# Nanobody substitutions at a helical surface of a DUF2529 protein

The nanobody covers a mostly helical surface of a DUF2529 domain-containing protein from Bacillaceae, where many acidic side chains lie alongside nonpolar ones and an arginine. All structures and binding effects described here come from computation, not measurement.

Target sequence: MLKIFLTQLTGVYKKIEQDEQDTIEDAARLLAQALAAKGQVYIHGFKEMEGIVAQAINGPEPLKGMKKLYSGQYMVQAEQRDRAIIFARSATEKEAVALAESLRGQHVPFVAVSQGVTAEEEGKPNLAEIADVHIDIKATRGLVPNEDGTRSGLPTLAAALFAYQGIILAVDEILREYEEE

Starting nanobody sequence: QVQLVESGGALVQPGGSLRLSCAASGFTVRKYTMRWYRQAPGKEREWVAAIGAFFGRTTYEDSVKGRFTISRDDARNTVYLQMNSLKPEDTAVYYCAATDPLLGVSRVRLSDVLHWGQGTQVTVSS

In silico complex, binder last:
Amino acid sequence: MLKIFLTQLTGVYKKIEQDEQDTIEDAARLLAQALAAKGQVYIHGFKEMEGIVAQAINGPEPLKGMKKLYSGQYMVQAEQRDRAIIFARSATEKEAVALAESLRGQHVPFVAVSQGVTAEEEGKPNLAEIADVHIDIKATRGLVPNEDGTRSGLPTLAAALFAYQGIILAVDEILREYEEE
Amino acid sequence: QVQLVESGGALVQPGGSLRLSCAASGFTVRKYTMRWYRQAPGKEREWVAAIGAFFGRTTYEDSVKGRFTISRDDARNTVYLQMNSLKPEDTAVYYCAATDPLLGVSRVRLSDVLHWGQGTQVTVSS
Repeated sequence: MLKIFLTQLTGVYKKIEQDEQDTIEDAARLLAQALAAKGQVYIHGFKEMEGIVAQAINGPEPLKGMKKLYSGQYMVQAEQRDRAIIFARSATEKEAVALAESLRGQHVPFVAVSQGVTAEEEGKPNLAEIADVHIDIKATRGLVPNEDGTRSGLPTLAAALFAYQGIILAVDEILREYEEE
Repeated sequence: QVQLVESGGALVQPGGSLRLSCAASGFTVRKYTMRWYRQAPGKEREWVAAIGAFFGRTTYEDSVKGRFTISRDDARNTVYLQMNSLKPEDTAVYYCAATDPLLGVSRVRLSDVLHWGQGTQVTVSS
């Protein structure tokens, strides 16, 4: 059971590294623009992606200048120098798309992290088209088959945390080197 | 006193190879997006290749992809352009340029270039 999950999850991580390394770098540079300008990076996650926000804000390695996008039900007012990053399970999740459209209307550049756009989702409003940078978490279904033909072990949060950590490591490296100028 | 100094330009036959160098002083090439441009007589200066700050991601203009390779030697503070399978249409003055690392490796406006080199002439003819 755990061996199957480990093997499949490792495959998801390798696909993110192989296919999304360049977009992770693009995401990191976009976010670094805010922090180099002494602005804020605002973070939000829908559903299970709230776990990313907990890691970012309350974890052992907080990024200085990263703040929650919402205070209660109210979205904070971002300034021109600020950036945002949002996490959703699917690229067409209605609330995530609505937030993405709001950020675009306010001219806040942002990164979106979610499942990629599926064939059924083509033509619908989606995060990949709206965001300035979109990272595909390469995870669309449970990784472990059950006897009844269903699947368990949906890795969306695990895959998103992998991408998040990659982005933060890149931001740290960029800022460390940038500030030494 | 930021300076970019290109070298290695020469006359070569079609199909030949040439390596251009861009030595930087006054700043660290690893910390900038470094780029090669070229300008043929009577034409506008055009982007050729870029190598990103820190991580070294490379990008190329379509007509040189597969033939040219941009690289960086951090210890020598130098950027290179290896040019293989040279064609007469590659004839141009080649310029080294530096741009802000946060702008990324994609095409930028010429006004976004922070520092230009003086250029080195590459001529490809029989």

Numbering is sequential along each chain, with no antibody scheme. Each variant is built from and compared with the reference, the best design so far. Substitutions are always in the binder.

## 1. Arg57Trp

What happens when tryptophan replaces this CDR2 arginine?

Prediction: Arg57Trp ranks far worse. Arg57 rests against target Asp22 and Glu25 and forms salt bridges with Asp22 and Asp26. The variant cannot be placed reliably, plausibly because a neutral ring cannot replace that charge pairing.

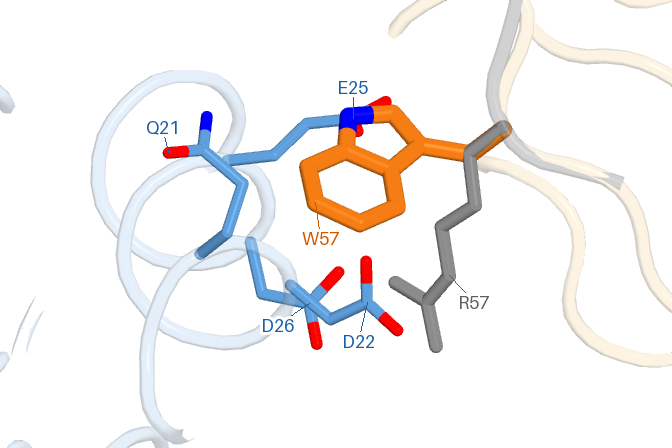
Arg57Trp laid onto the reference pose, with the old side chain gray, the new one orange, and target Asp22, Glu25 and Asp26 blue. In every panel, a dashed line is a polar contact in that particular model; a bond that most other predictions lack is treated as absent in the text.

## 2. Phe55Tyr + Pro101Trp

How does an added hydroxyl in CDR2 combine with tryptophan in CDR3?

Prediction: Phe55Tyr + Pro101Trp is predicted to be severely damaging. In the reference, Phe55 nestles against target Glu25, Ala170, Glu173 and Ile174, while Pro101 touches target Tyr178 and hydrogen-bonds through its backbone to Arg29. No dependable pose emerges, and either substitution could be responsible.

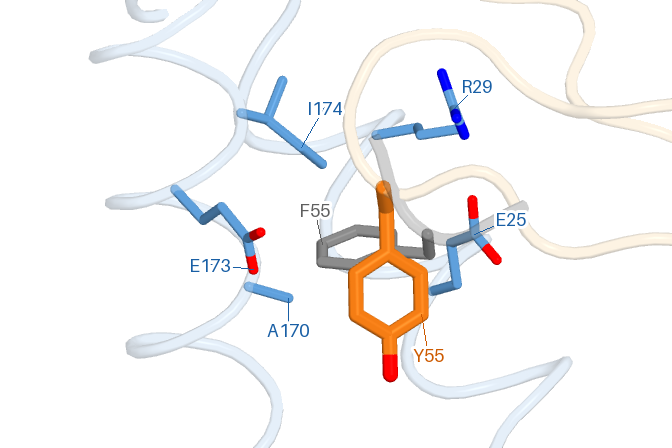
Phe55Tyr beside target Glu25, Ala170, Glu173 and Ile174.

## 3. Arg30Ile

What follows from exchanging a CDR1 charge for a branched hydrocarbon?

Prediction: Arg30Ile ranks better and becomes the reference. Arg30 forms salt bridges with target Glu173 and Glu177, whereas Ile30 has no lasting contact. However, binder Phe54 now reaches target Tyr178. That packing may outweigh the bridges, which often contribute little when exposed to water.

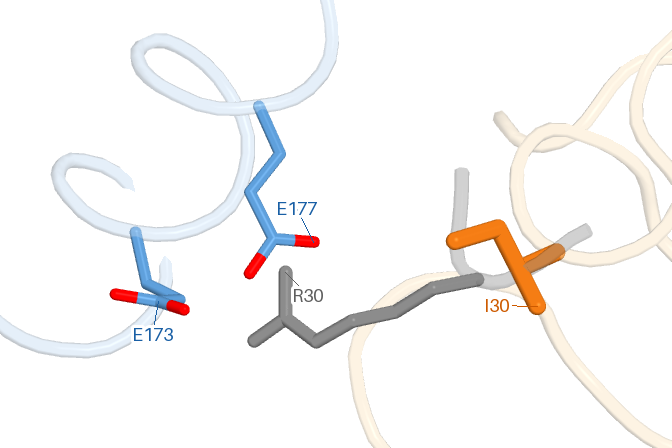
Arg30Ile with target Glu173 and Glu177.

## 4. Ile30Arg + Pro101Phe

What if the CDR1 arginine returns while phenylalanine enters CDR3?

Prediction: With Ile30Arg + Pro101Phe, computed binding goes down sharply. The pose is uncertain. Replacing the noncontacting Ile30 undoes the previous gain, and phenylalanine may disturb the way Pro101 meets target Arg29 and Tyr178, but their shares cannot be separated.

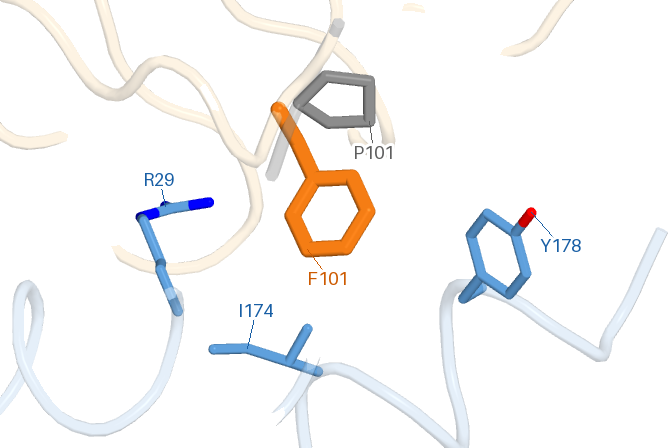
Pro101Phe near target Arg29, Ile174 and Tyr178.

## 5. Pro101Gln + Val105Trp

How does CDR3 respond to an amide and a large aromatic ring?

Prediction: Pro101Gln + Val105Trp is computed to be highly unfavorable. Val105 only grazes target Arg29, while Pro101 bonds to it through the backbone; the variant's contacts are unresolved. Every variant replacing Pro101 fares badly, suggesting that its rigidity matters, although each carries another substitution.

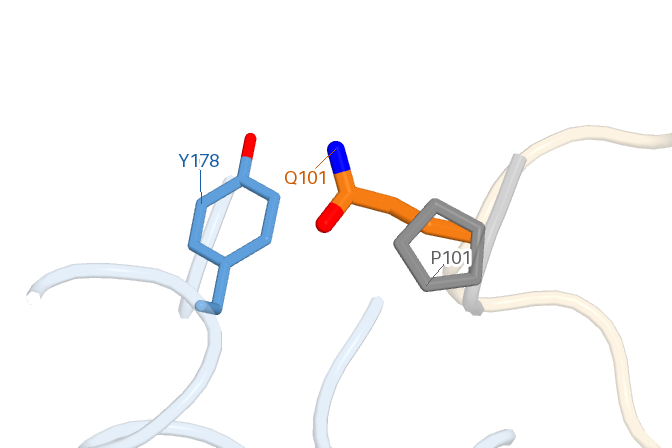
Pro101Gln beside target Tyr178.

## 6. Lys31His + Leu102Tyr

What do histidine in CDR1 and tyrosine in CDR3 do together?

Prediction: Lys31His + Leu102Tyr is predicted to destabilize the complex greatly. Lys31 hydrogen-bonds to the backbone of target Glu180. Leu102 fits against target Ala32, Gln33 and Tyr178, its backbone bonding to Gln33. Without a trustworthy pose, disruption at either site remains possible.

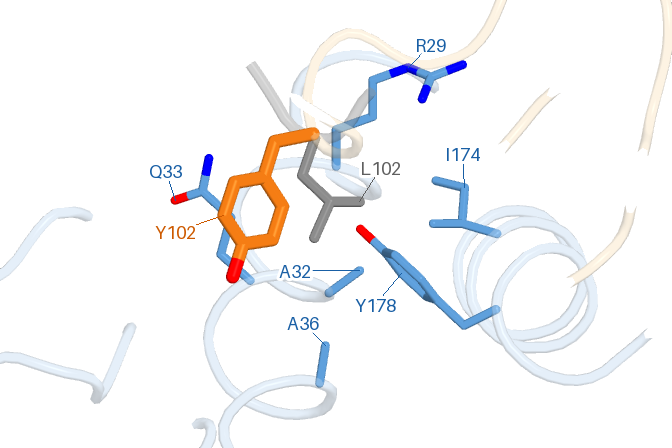
Leu102Tyr among target Ala32, Gln33, Ala36 and Tyr178.

## 7. Gly52Leu

What comes of giving this CDR2 glycine a side chain?

Prediction: Gly52Leu ranks worse. Gly52 brushes target Arg29, and leucine makes only glancing contact with Glu25 and Arg29. Meanwhile, binder Arg57 loses its hydrogen bond to the backbone of target Asp22, so the added bulk may shift the loop for little return.

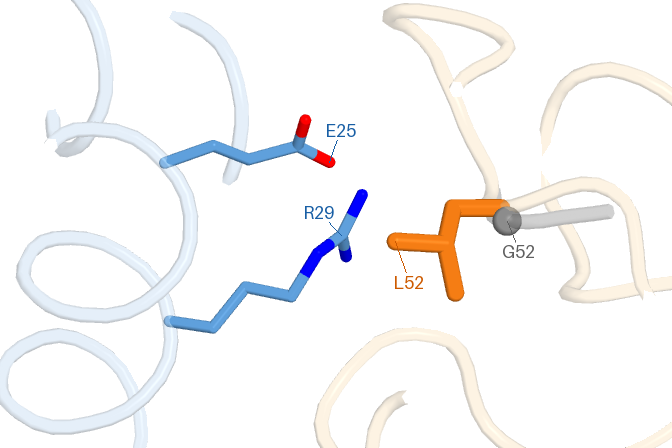
Gly52Leu with target Glu25 and Arg29.

## 8. Phe55Leu

How does leucine compare with this CDR2 ring?

Prediction: Phe55Leu is computed to be strongly unfavorable. No convincing pose remains. Leucine is hydrophobic too, but probably lacks the broad, flat surface with which Phe55 spans target Glu25, Ala170, Glu173 and Ile174.

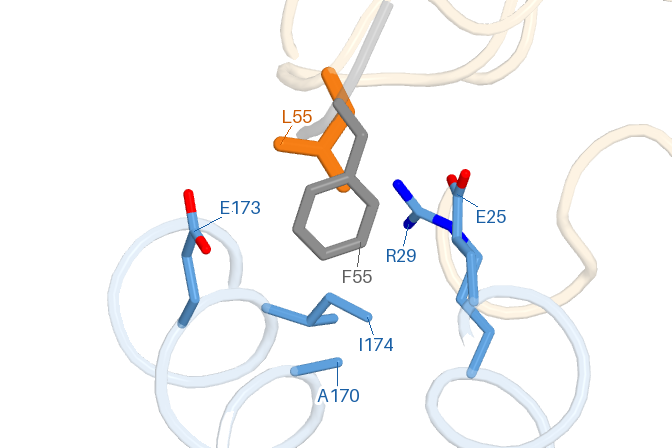
Phe55Leu among target Glu25, Ala170, Glu173 and Ile174.

## 9. Arg57Ile

What does an arginine-to-isoleucine exchange do in CDR2?

Prediction: Computed binding goes down steeply with Arg57Ile. Arg57 pairs with target Asp22 and Asp26, though it also lies near the like charge of Arg29. The variant has no reliable placement, suggesting that the attractions outweigh any repulsion relieved.

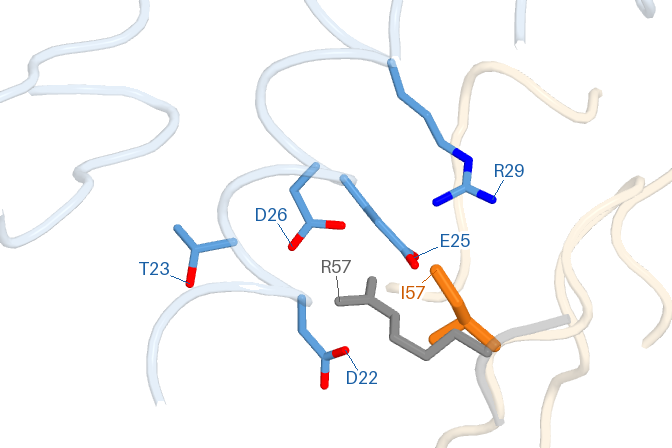
Arg57Ile laid onto the reference pose near target Asp22, Asp26 and Arg29.

## 10. Phe54Leu + Leu103Gly

What results from smaller residues in both CDR2 and CDR3?

Prediction: Phe54Leu + Leu103Gly ranks much worse. Phe54 lies against target Ile174, Glu177 and Tyr178, while Leu103 skims target Arg29 and Gln33. Reduced packing or a looser CDR3 could be the cause, but the new pose is too uncertain to tell.

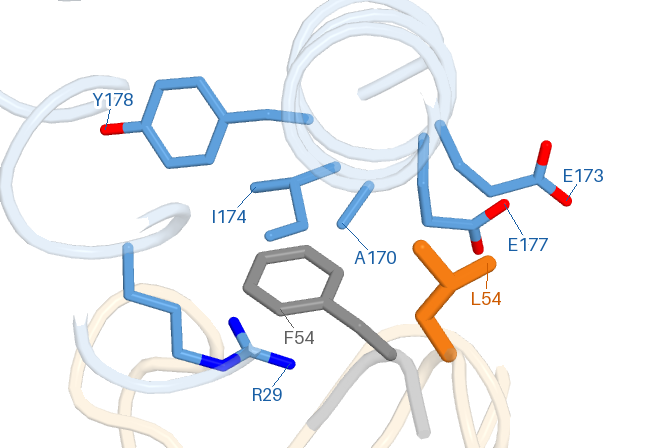
Phe54Leu beside target Ile174, Glu177 and Tyr178.

## 11. Phe55Met

How does flexible methionine fare at this CDR2 position?

Prediction: Phe55Met is predicted to be very damaging. The nanobody finds no well-defined position. As with leucine, hydrophobicity alone seems insufficient to replace the ring's fit around target Ala170 and Ile174.

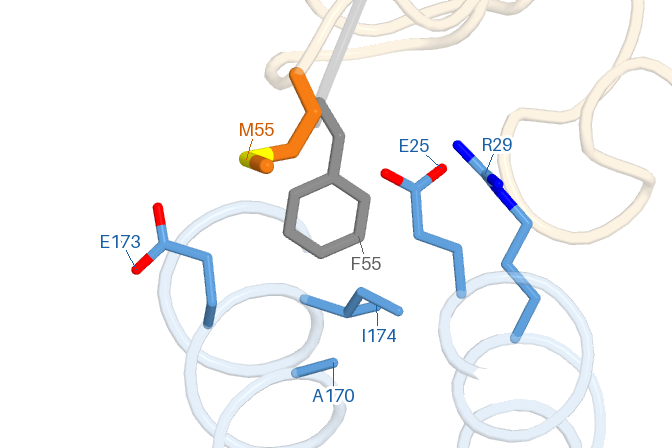
Phe55Met laid onto the reference pose with target Glu25, Ala170, Glu173 and Ile174.

## 12. Leu102Tyr

What does this CDR3 substitution do on its own?

Prediction: Leu102Tyr ranks far worse, even with binder Lys31 intact. Its contacts cannot be assigned, but the longer, rigid side chain may not suit leucine's niche between target Ala32, Gln33 and Tyr178.

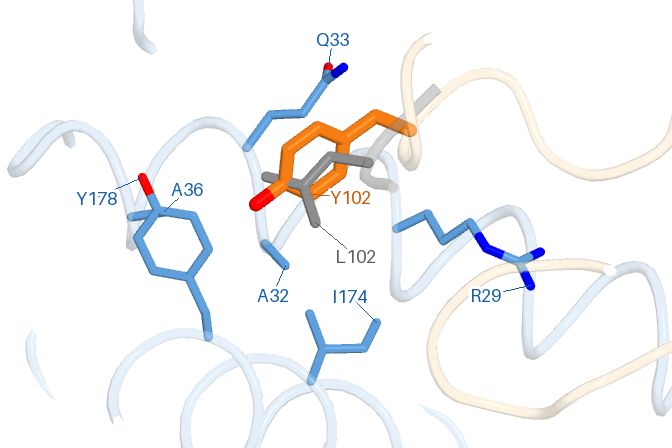
Leu102Tyr with target Ala32, Gln33 and Tyr178.

## 13. Gly104Leu + Val105Pro

What happens when leucine and proline enter CDR3 side by side?

Prediction: Gly104Leu + Val105Pro is predicted to be advantageous, and both join Ile30 in the reference. Gly104 has no persistent contact, but Leu104 settles against target Asp26 and Leu30. Position 105 shifts its faint contact from target Arg29 to Asp26, and binder Arg107 gains a salt bridge with target Asp132. Added packing and a stiffer loop may both help; neither substitution is tested alone.

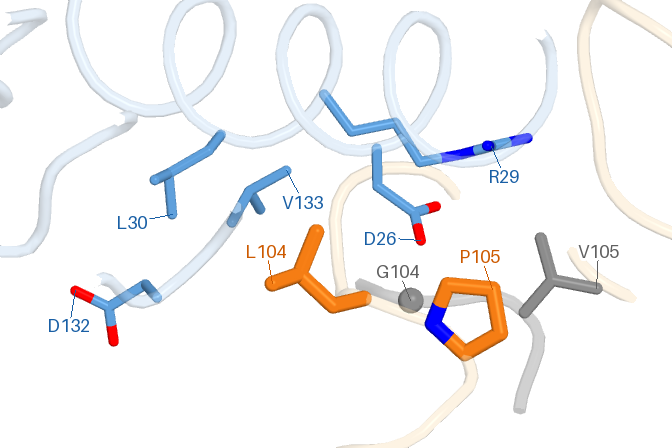
Gly104Leu + Val105Pro near target Asp26, Arg29, Leu30 and Asp132.

## 14. Arg57Tyr + Pro105His

How do tyrosine in CDR2 and histidine in CDR3 affect the complex?

Prediction: Arg57Tyr + Pro105His is predicted to destabilize it severely. No credible pose results. Pro105 only brushes target Asp26, so losing the Arg57 salt bridges to target Asp22 and Asp26 is the likelier cause, though histidine may contribute.

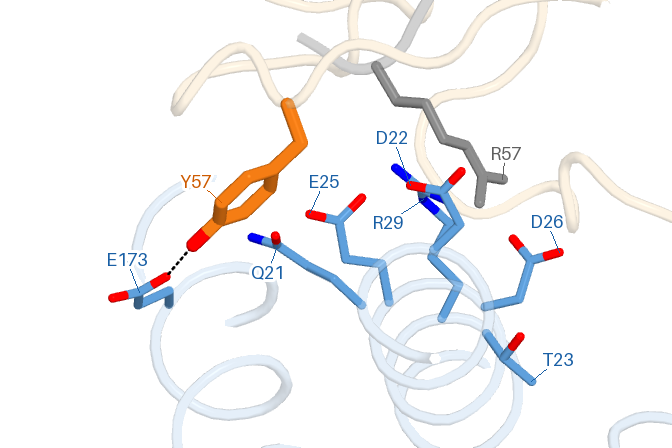
Arg57Tyr beside target Asp22, Glu25, Asp26 and Arg29.

## 15. Lys31Glu + Phe54Tyr

What follows a CDR1 charge reversal combined with a CDR2 hydroxyl?

Prediction: For Lys31Glu + Phe54Tyr, computed binding goes far down. The pose is unresolved. Glutamate cannot donate Lys31's hydrogen bond to the target Glu180 backbone and may repel nearby acids, while the hydroxyl may upset Phe54's packing against target Ile174, Glu177 and Tyr178. Either could account for the drop.

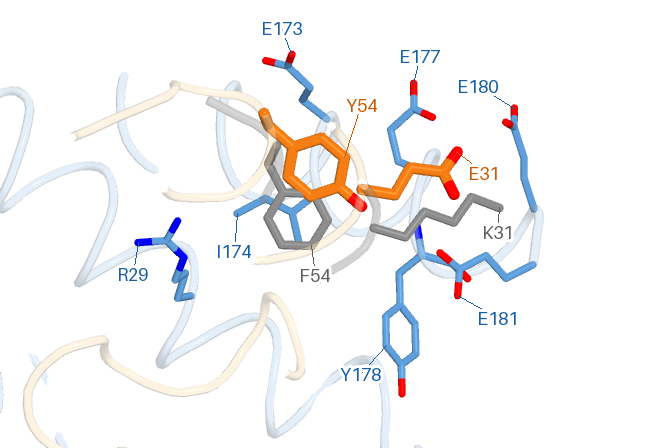
Lys31Glu + Phe54Tyr with target Ile174, Glu177, Tyr178 and Glu180.

## 16. Leu102Thr

How does a small polar residue compare with this CDR3 leucine?

Prediction: Leu102Thr is computed to be very unfavorable. The variant cannot be positioned with confidence. Threonine probably underfills the space by target Ala32, Gln33 and Tyr178; together with the tyrosine result, this suggests a need for leucine's shape and nonpolar character.

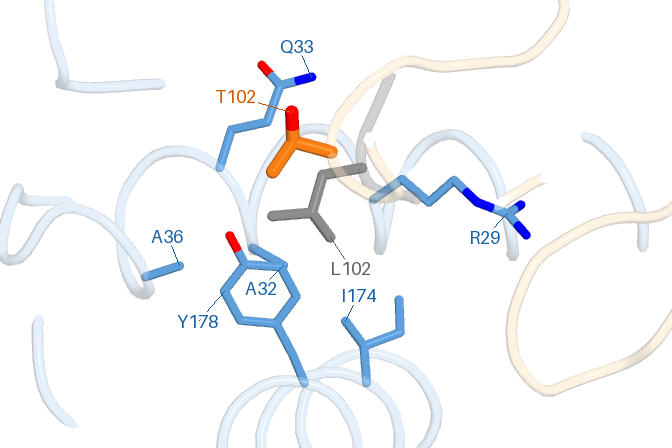
Leu102Thr laid onto the reference pose near target Ala32, Gln33 and Tyr178.

## 17. Phe55Leu

How does this CDR2 substitution fare now that CDR3 has changed?

Prediction: Phe55Leu again ranks far worse. This time a pose is available: leucine keeps contact with target Glu25, Glu173 and Ile174 but misses Ala170, consistent with incomplete filling. Binder Arg107 loses its bridge to target Asp132. Binder Arg57 moves away from target Arg29 and trades its hydrogen bond to the Asp22 backbone for one from its own backbone to Glu25.

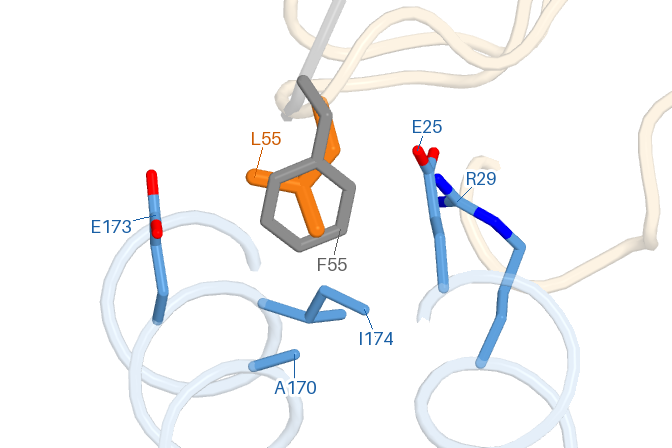
Phe55Leu beside target Glu25, Ala170, Glu173 and Ile174.

## 18. Thr33Asp

What does a negative charge do at this CDR1 position?

Prediction: Thr33Asp is predicted to stabilize the complex greatly and is carried forward. Thr33 has no steady partner, whereas Asp33 forms a salt bridge with target Arg29, the likely source of the gain. Around that arginine, binder Ala53 loses its backbone hydrogen bond, Leu103 gains one, and Pro105 adds packing.

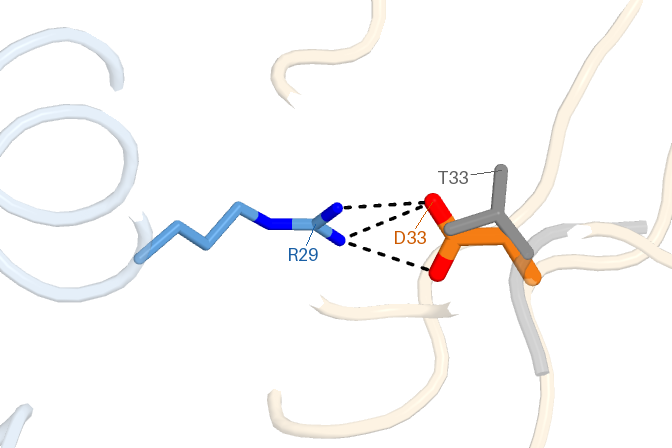
Thr33Asp with target Arg29.

## What the predictions favor

The best design overall carries Arg30Ile + Thr33Asp + Gly104Leu + Val105Pro. It ranks far better than the start, and its interface is modelled with confidence.

Final nanobody sequence: QVQLVESGGALVQPGGSLRLSCAASGFTVIKYDMRWYRQAPGKEREWVAAIGAFFGRTTYEDSVKGRFTISRDDARNTVYLQMNSLKPEDTAVYYCAATDPLLLPSRVRLSDVLHWGQGTQVTVSS

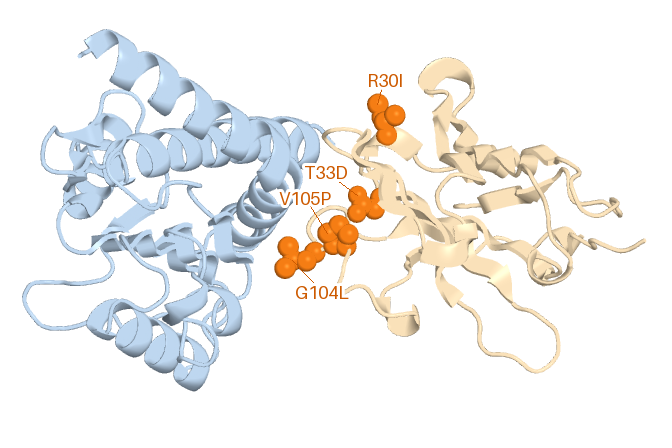
The whole final complex, with the target pale blue, the binder pale orange and side chains that differ from the start as orange spheres.

The predictions favor precisely placed charges: binder Asp33 facing target Arg29, and binder Arg57 facing target Asp22, Glu25 and Asp26. Binder Arg107 also pairs with target Asp132. Not every salt bridge earns its place, since isoleucine outranks arginine at binder position 30.

For packing, they favor binder Phe55 over target Ala170 and Ile174, and binder Leu102 between target Ala32, Gln33 and Tyr178. Binder Phe54, Pro101 and the Leu104 and Pro105 pair are also favored, though on evidence from combined substitutions. The changes to avoid in the binder are neutral replacements for Arg57, nonaromatic replacements for Phe55, tyrosine or threonine at 102, and leucine's bulk at 52.